Substitutions in a nanobody against a DUF6894 protein

The target is a DUF6894 domain-containing protein from Hyphomicrobiales bacteria, and the sequence shown may be just one domain of it. The binding site is acidic with hydrophobic patches, and it spans a helix, a strand and neighboring loop residues.

Target sequence: MPRYFVDTDDGTTSVVDREGFEFADPGAARNAAIRALRDMAADSLPDGTSRTFRVAVRANARTLLYSATLIFEGHWEKGLPGAGN

Starting nanobody: QVQLQESGGGLVQAGGSLRLSCAASERNIRRYSFGWFRQGPGKEREFAAAITAYLGPTYYADSVKGRFTISRDNDKNTVYLQMNSLKPDDTAVYYCAAARYGSSSDYNFESEYDYWGQGTQVTVSS

Folding the sequences together gives this model.
Amino acid sequence: MPRYFVDTDDGTTSVVDREGFEFADPGAARNAAIRALRDMAADSLPDGTSRTFRVAVRANARTLLYSATLIFEGHWEKGLPGAGN
Amino acid sequence: QVQLQESGGGLVQAGGSLRLSCAASERNIRRYSFGWFRQGPGKEREFAAAITAYLGPTYYADSVKGRFTISRDNDKNTVYLQMNSLKPDDTAVYYCAAARYGSSSDYNFESEYDYWGQGTQVTVSS
Repeated sequence: MPRYFVDTDDGTTSVVDREGFEFADPGAARNAAIRALRDMAADSLPDGTSRTFRVAVRANARTLLYSATLIFEGHWEKGLPGAGN
Repeated sequence: QVQLQESGGGLVQAGGSLRLSCAASERNIRRYSFGWFRQGPGKEREFAAAITAYLGPTYYADSVKGRFTISRDNDKNTVYLQMNSLKPDDTAVYYCAAARYGSSSDYNFESEYDYWGQGTQVTVSS
């Protein structure tokens, strides 16, 4: 099976995949990356702050096949809570 | 802080099977990588199996490939090691270990894991 590399970023920490994963095709690798993106967002978003999540699928160190970004922006209306918002 | 507790160890005849469990105190274990390590009598502790955070691919030491299966149940906050076709050389204390998402991808090194269980004894008789 072909080997693909899936990098992740949960908005605070980036992880570069050096080992890779075997997938049947690049679509399978993309689907796994999207699931990881969803799960990272689900784990982090309950805190309510704006955050950017990223995933990338590479065929090797230099070849990017797929990338996805999930951006969450949240704001209290009427200025609550906190003066800095 | 993750607290880990292994169970399921015991005495088994060669060719038999055991399933080890590693219960985690933390909810949402998908954000952690988990490893199983083992220490036989008079030997250094060695890597057996790992499962990574979020993506969940698994890795095995050559000595256990095809016989051991690591898995996790995120709803029960538990990691398992299914051990089949057990041999006397599999006799060891088995330790569960965990590392947060974002630690090194070097799943087979003890230094990459921040949290450790107390271990469970597996004894395989002839």

Nothing here is measured in a lab: every structure and every outcome is a computed prediction. Residues are numbered sequentially along each chain, without an antibody numbering scheme.

The target's helix presents A36, D39, M40 and D43, its strand V6 and T8, and its loops D10, T13, V15, D17, E19 and F21. The nanobody initially meets them with N28 and R30 in CDR1, Y54, L55 and P57 in CDR2, and Y101 in CDR3. Each candidate makes one substitution in the best design so far and is compared with that design.

What is the call on N28Y: keep, cut or indifferent? Cut; predicted binding worsens sharply. The binder's N28 in CDR1 hydrogen-bonds to the target's D43. With tyrosine there, the complex cannot be placed reliably, so the new contacts are unknown. The rigid ring may be a poor fit beside the helix.

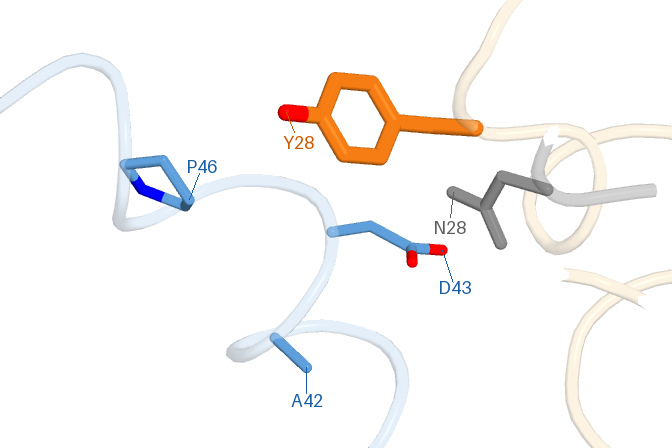
N28Y near the target's A42, D43 and P46, with the old side chain gray, the new one orange and target residues blue, as in all the close-ups. Dashes in these pictures mark polar contacts in a single prediction; the text follows the consensus of the predictions, so the two can differ.

Is the R30Y variant predicted to bind more tightly than the best design so far? No, far more weakly. R30 in CDR1 rests against the target's D39 and forms salt bridges with both D39 and D43. Tyrosine has no positive charge to offer these carboxylates, a likely reason why no dependable binding mode emerges.

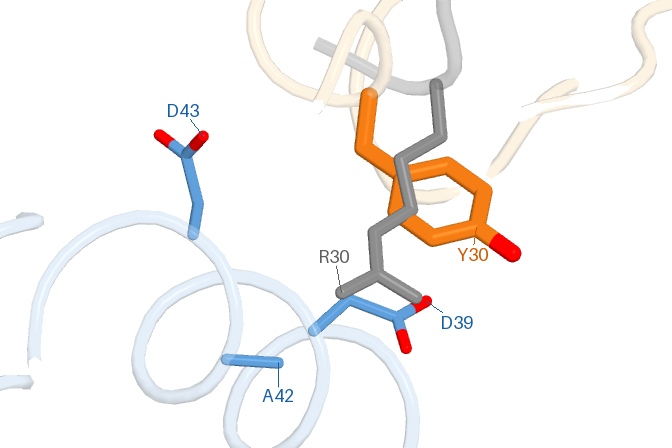
R30Y beside the target's D39, A42 and D43.

Does Y59K disrupt the binder's association with the target? No, modelled association is promoted. Y59 in CDR2 only grazes the target's E19, G20 and F21, whereas lysine lies against E19 and forms a salt bridge with it. The binder's R31 also gains a hydrogen bond to the backbone of the target's D43. Trading a marginal aromatic contact for a charge pair plausibly explains the gain, and Y59K is carried forward.

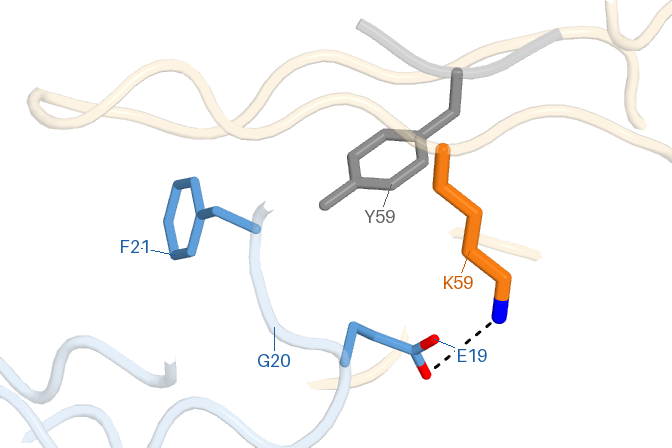
Y59K beside the target's E19, G20 and F21.

Could you tell me whether Y101H improves affinity for the target? No, predicted affinity drops steeply. Y101 in CDR3 hydrogen-bonds to both the side chain and the backbone of the target's T8, and it nestles against T8, D10, T13 and V15. The histidine candidate has no trustworthy pose. Its smaller ring may be unable to supply the same reach and surface.

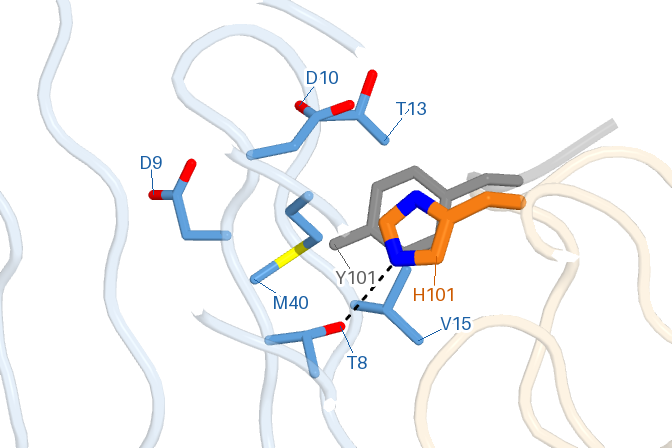
Y101H with the target's T8, D9, D10, T13, V15 and M40.

Is K59H one to keep, one to cut or a matter of indifference? Cut; computed binding worsens. Histidine still touches the target's E19, but the salt bridge is gone. Since histidine is mostly uncharged at neutral pH, this supports the idea that charge is what makes lysine useful here.

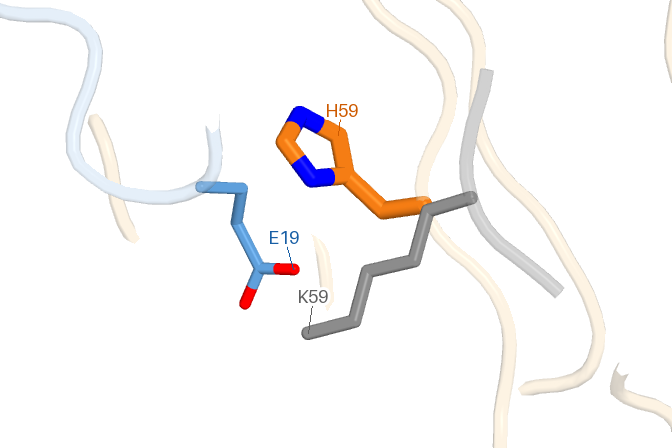
K59H beside the target's E19.

With K59 in place, does the R30Y variant bind more tightly? No; predicted binding is much weaker. The salt bridges from R30 to the target's D39 and D43 disappear, and tyrosine makes no consistent contact. The binder's R31 exchanges its hydrogen bond to the D43 backbone for a salt bridge with that residue, which apparently cannot make up the loss.

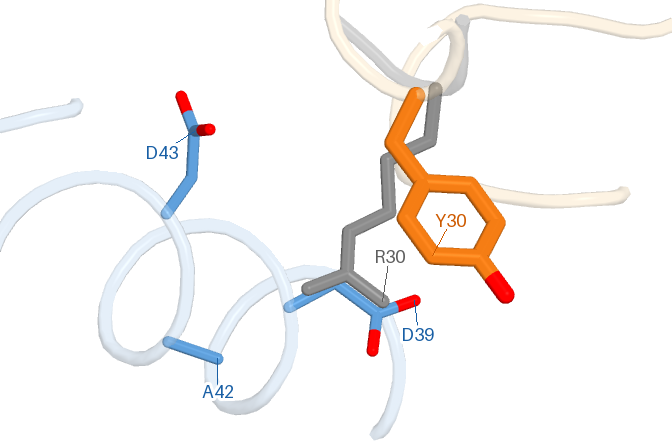
R30Y in the K59 design, with the target's D39, A42 and D43.

Does Y101E disrupt association with the target? Yes, modelled association is weakened. Glutamate gives up the tyrosine's hydrogen bonds to the target's T8 and merely brushes T13. The binder shifts, bringing its R31 against the target's D43 and breaking the salt bridge between its K59 and the target's E19. Losing the ring probably hurts, and a negative charge near the target's D10 may add to the cost.

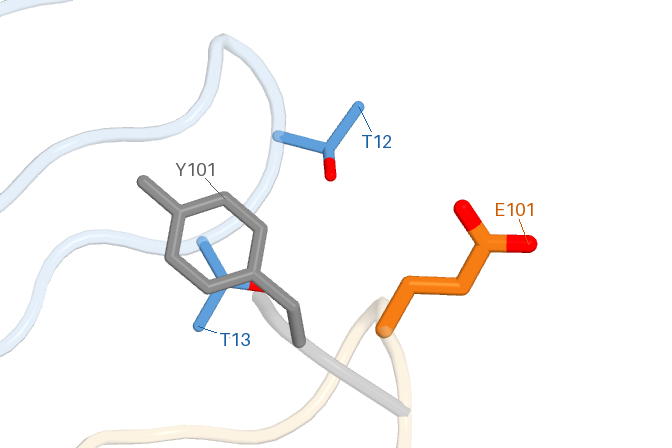
Y101E near the target's T12 and T13, with the old binder superimposed on the new pose.

Would you say that L55V improves the binder's affinity? Yes, predicted affinity improves. L55 in CDR2 touches the target's V6, T8, F21 and A36, while the shorter valine keeps only V6. The contacts alone do not explain the gain, though a compact hydrophobic side chain may sit here with less strain. L55V is carried forward alongside Y59K.

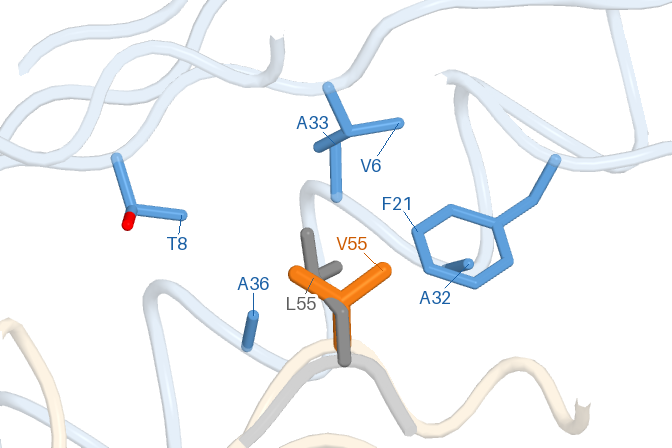
L55V among the target's V6, T8, F21, A32, A33 and A36.

Keep, cut or indifferent for Y101K? Cut; binding is predicted to worsen greatly. Lysine retains a hydrogen bond to the target's T8 and contact with T13 and V15, but loses the bond to the T8 backbone and the packing against T8 and D10. The pose shifts, so that the target's F21 meets the binder's V55 instead of T52, and the binder's Y54 comes away from its packing on A36 and D43. A flexible chain seems unable to hold the binder in place as the ring does.

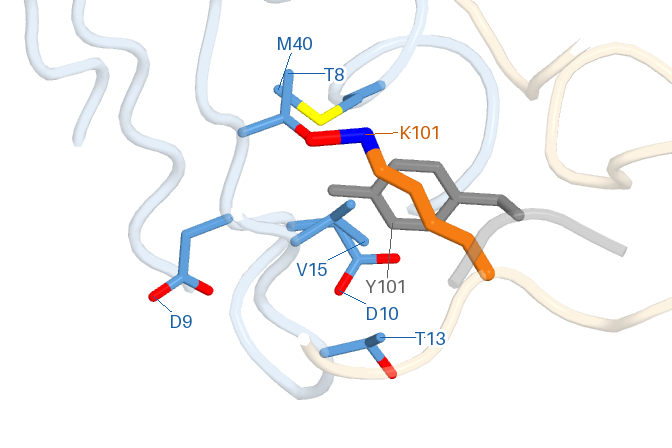
Y101K with the target's T8, D9, D10, T13, V15 and M40.

Now that V55 is present, does the Y101H variant bind more tightly than the best design so far? No; computed binding is far weaker. Histidine hydrogen-bonds to the target's T8 and D10 and touches D10 and V15. It misses the T8 backbone, however, and no longer packs against T8 or T13, which suggests that it fills this spot less well than tyrosine.

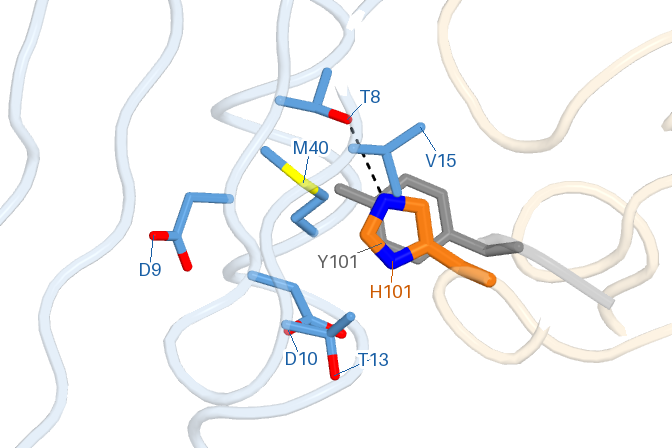
Y101H in the V55 design, with the target's T8, D9, D10, T13, V15 and M40.

Does Y101R disrupt the association? Yes, severely in the prediction. Arginine hydrogen-bonds to the target's T8 side chain and to the backbones of T8 and T13, and it forms a salt bridge with D10. Of the tyrosine's packing, though, only V15 remains, and the binder's T52 and P57 lose touch with the target's F21 and F23, respectively. Even well-matched polar contacts appear to be no replacement for the fit of the ring.

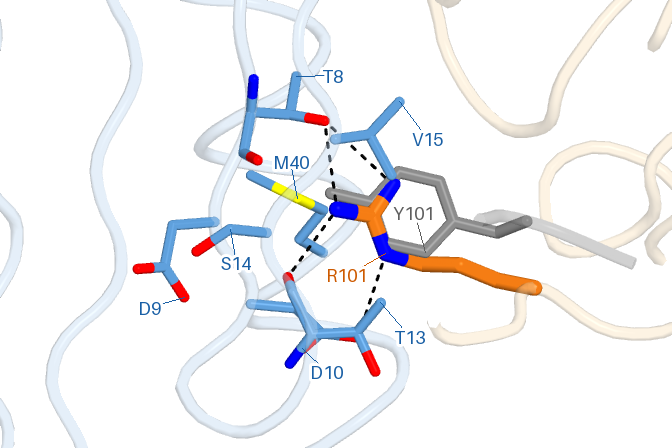
Y101R with the target's T8, D9, D10, T13, S14, V15 and M40.

Can you tell me whether N28R improves affinity? No, predicted affinity holds about steady. In place of the asparagine's hydrogen bond to the target's D43, arginine bonds to that residue's backbone and leans against it, without forming a salt bridge. The exchange looks roughly even, and N28 stays. Size alone is therefore unlikely to explain the earlier tyrosine result, since a long, flexible side chain is tolerated.

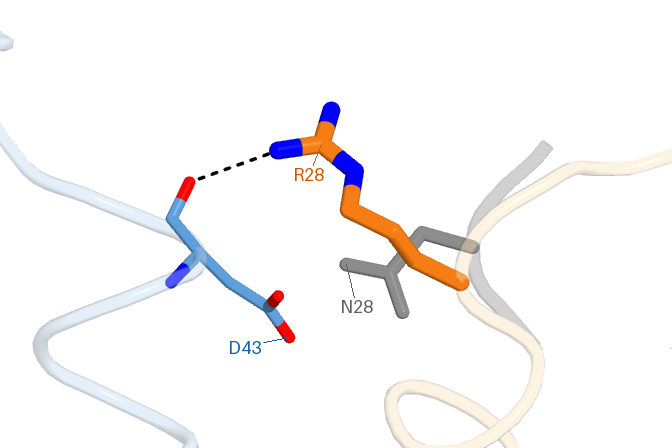
N28R beside the target's D43.

What is the verdict on Y54N: keep, cut or indifferent? Cut; modelled binding is much worse. Y54 in CDR2 lies along the target's helix, against A36, D39, M40 and D43, and hydrogen-bonds to D43. The asparagine candidate gives no reliable complex. Although asparagine can form hydrogen bonds, it is probably too short to cover this surface.

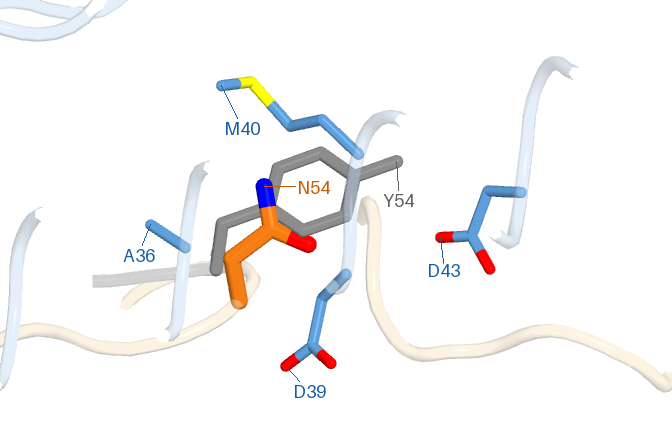
Y54N with the target's A36, D39, M40 and D43, the variant superimposed on the earlier design's pose.

Does the Y54W variant bind the target more tightly? No; it is expected to bind far more weakly. Tryptophan covers the same helix residues but lacks the hydrogen bond to the target's D43. That aspartate also loses its salt bridge with the binder's R30 and its backbone bond with R31. Aromatic packing seems insufficient here, and the tyrosine hydroxyl may help organize the contacts around D43.

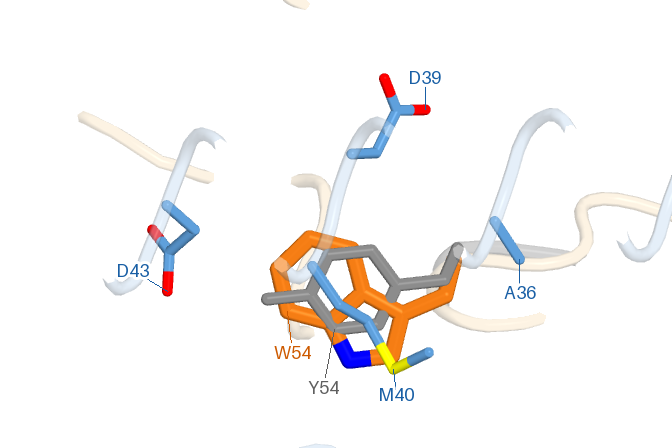
Y54W against the target's A36, D39, M40 and D43.

Is association disrupted by Y54I? Yes, modelled association suffers badly, and the binder finds no convincing position. Isoleucine is hydrophobic, but it has neither a flat ring to lay on the target's helix nor a hydroxyl for D43, and both absences may matter.

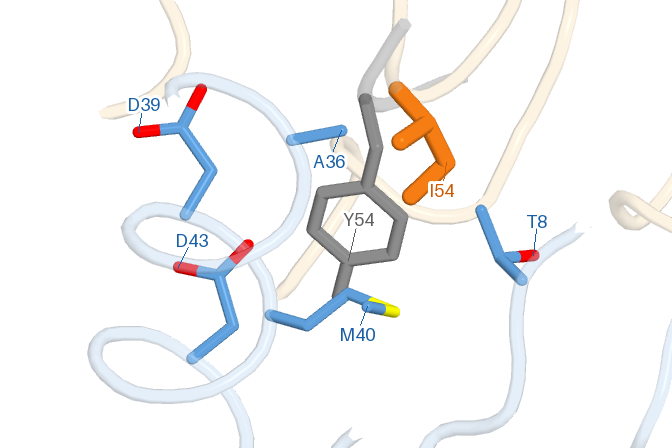
Y54I with the target's T8, A36, D39, M40 and D43.

Might Y54G improve the binder's affinity? No, predicted affinity falls sharply, again with an uncertain pose. Glycine removes the side chain altogether, and with it presumably both the packing on the target's helix and the bond to D43.

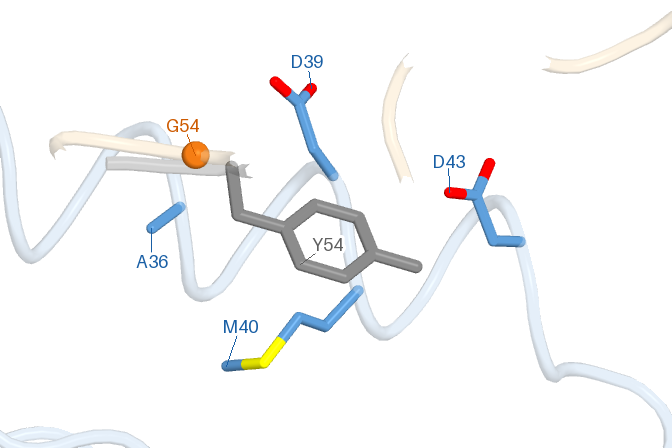
Y54G with the target's A36, D39, M40 and D43, the variant superimposed on the earlier design's pose.

How would you call P57K: keep, cut or indifferent? Keep; predicted binding improves. P57 in CDR2 rests on the target's F21 and F23. Lysine gives up F23, stays against F21 and adds a salt bridge with D17. The binder's R31 loses its backbone bond to the target's D43, and its T52 loses contact with F21, but the new charge pair appears to outweigh these losses. P57K is carried forward.

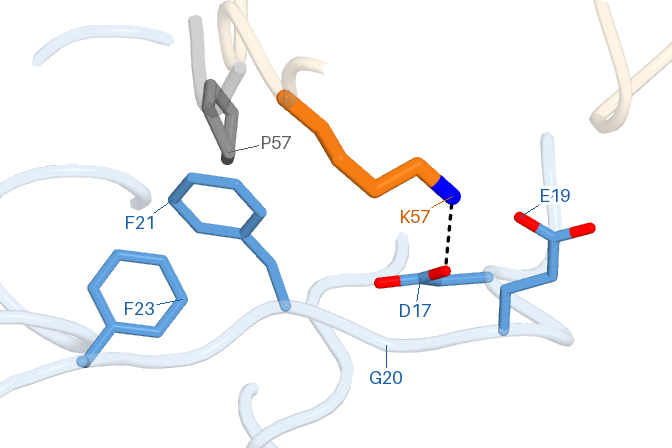
P57K with the target's D17, E19, G20, F21 and F23.

The best design overall is L55V+P57K+Y59K, with all of its substitutions in CDR2. It is predicted to bind far better than the starting nanobody, and its interface is modelled with confidence.

Final nanobody: QVQLQESGGGLVQAGGSLRLSCAASERNIRRYSFGWFRQGPGKEREFAAAITAYVGKTKYADSVKGRFTISRDNDKNTVYLQMNSLKPDDTAVYYCAAARYGSSSDYNFESEYDYWGQGTQVTVSS

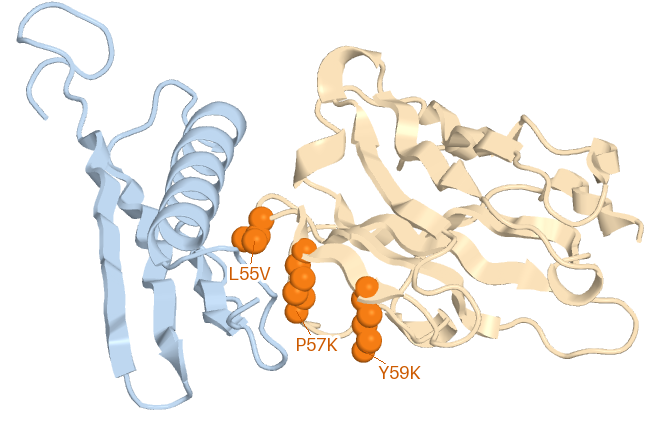
The whole final complex, with the target pale blue, the binder pale orange and the side chains that differ from the start as orange spheres.

For this target, the predictions favor tyrosines at binder positions 54 and 101, each combining ring packing with hydrogen bonding. Y54 covers the helix and bonds to the target's D43, while Y101 lies among T8, D10, T13, V15 and M40 and bonds to T8 and the T13 backbone. They also favor positive side chains that reach particular carboxylates on the target: R30 for D39 and D43, K57 for D17, and K59 for E19. Position 55 does better with compact valine than with leucine against the target's V6, and position 28 accepts asparagine or arginine.

The changes to avoid are replacing Y54 or Y101, even with another aromatic residue, putting tyrosine at 28 or 30, and removing the charge at 59. Positive charge is not a general remedy on this acidic surface: it is predicted to help at 57 and 59, where it gains a partner, but to hurt at 101, where it displaces a well-fitted ring.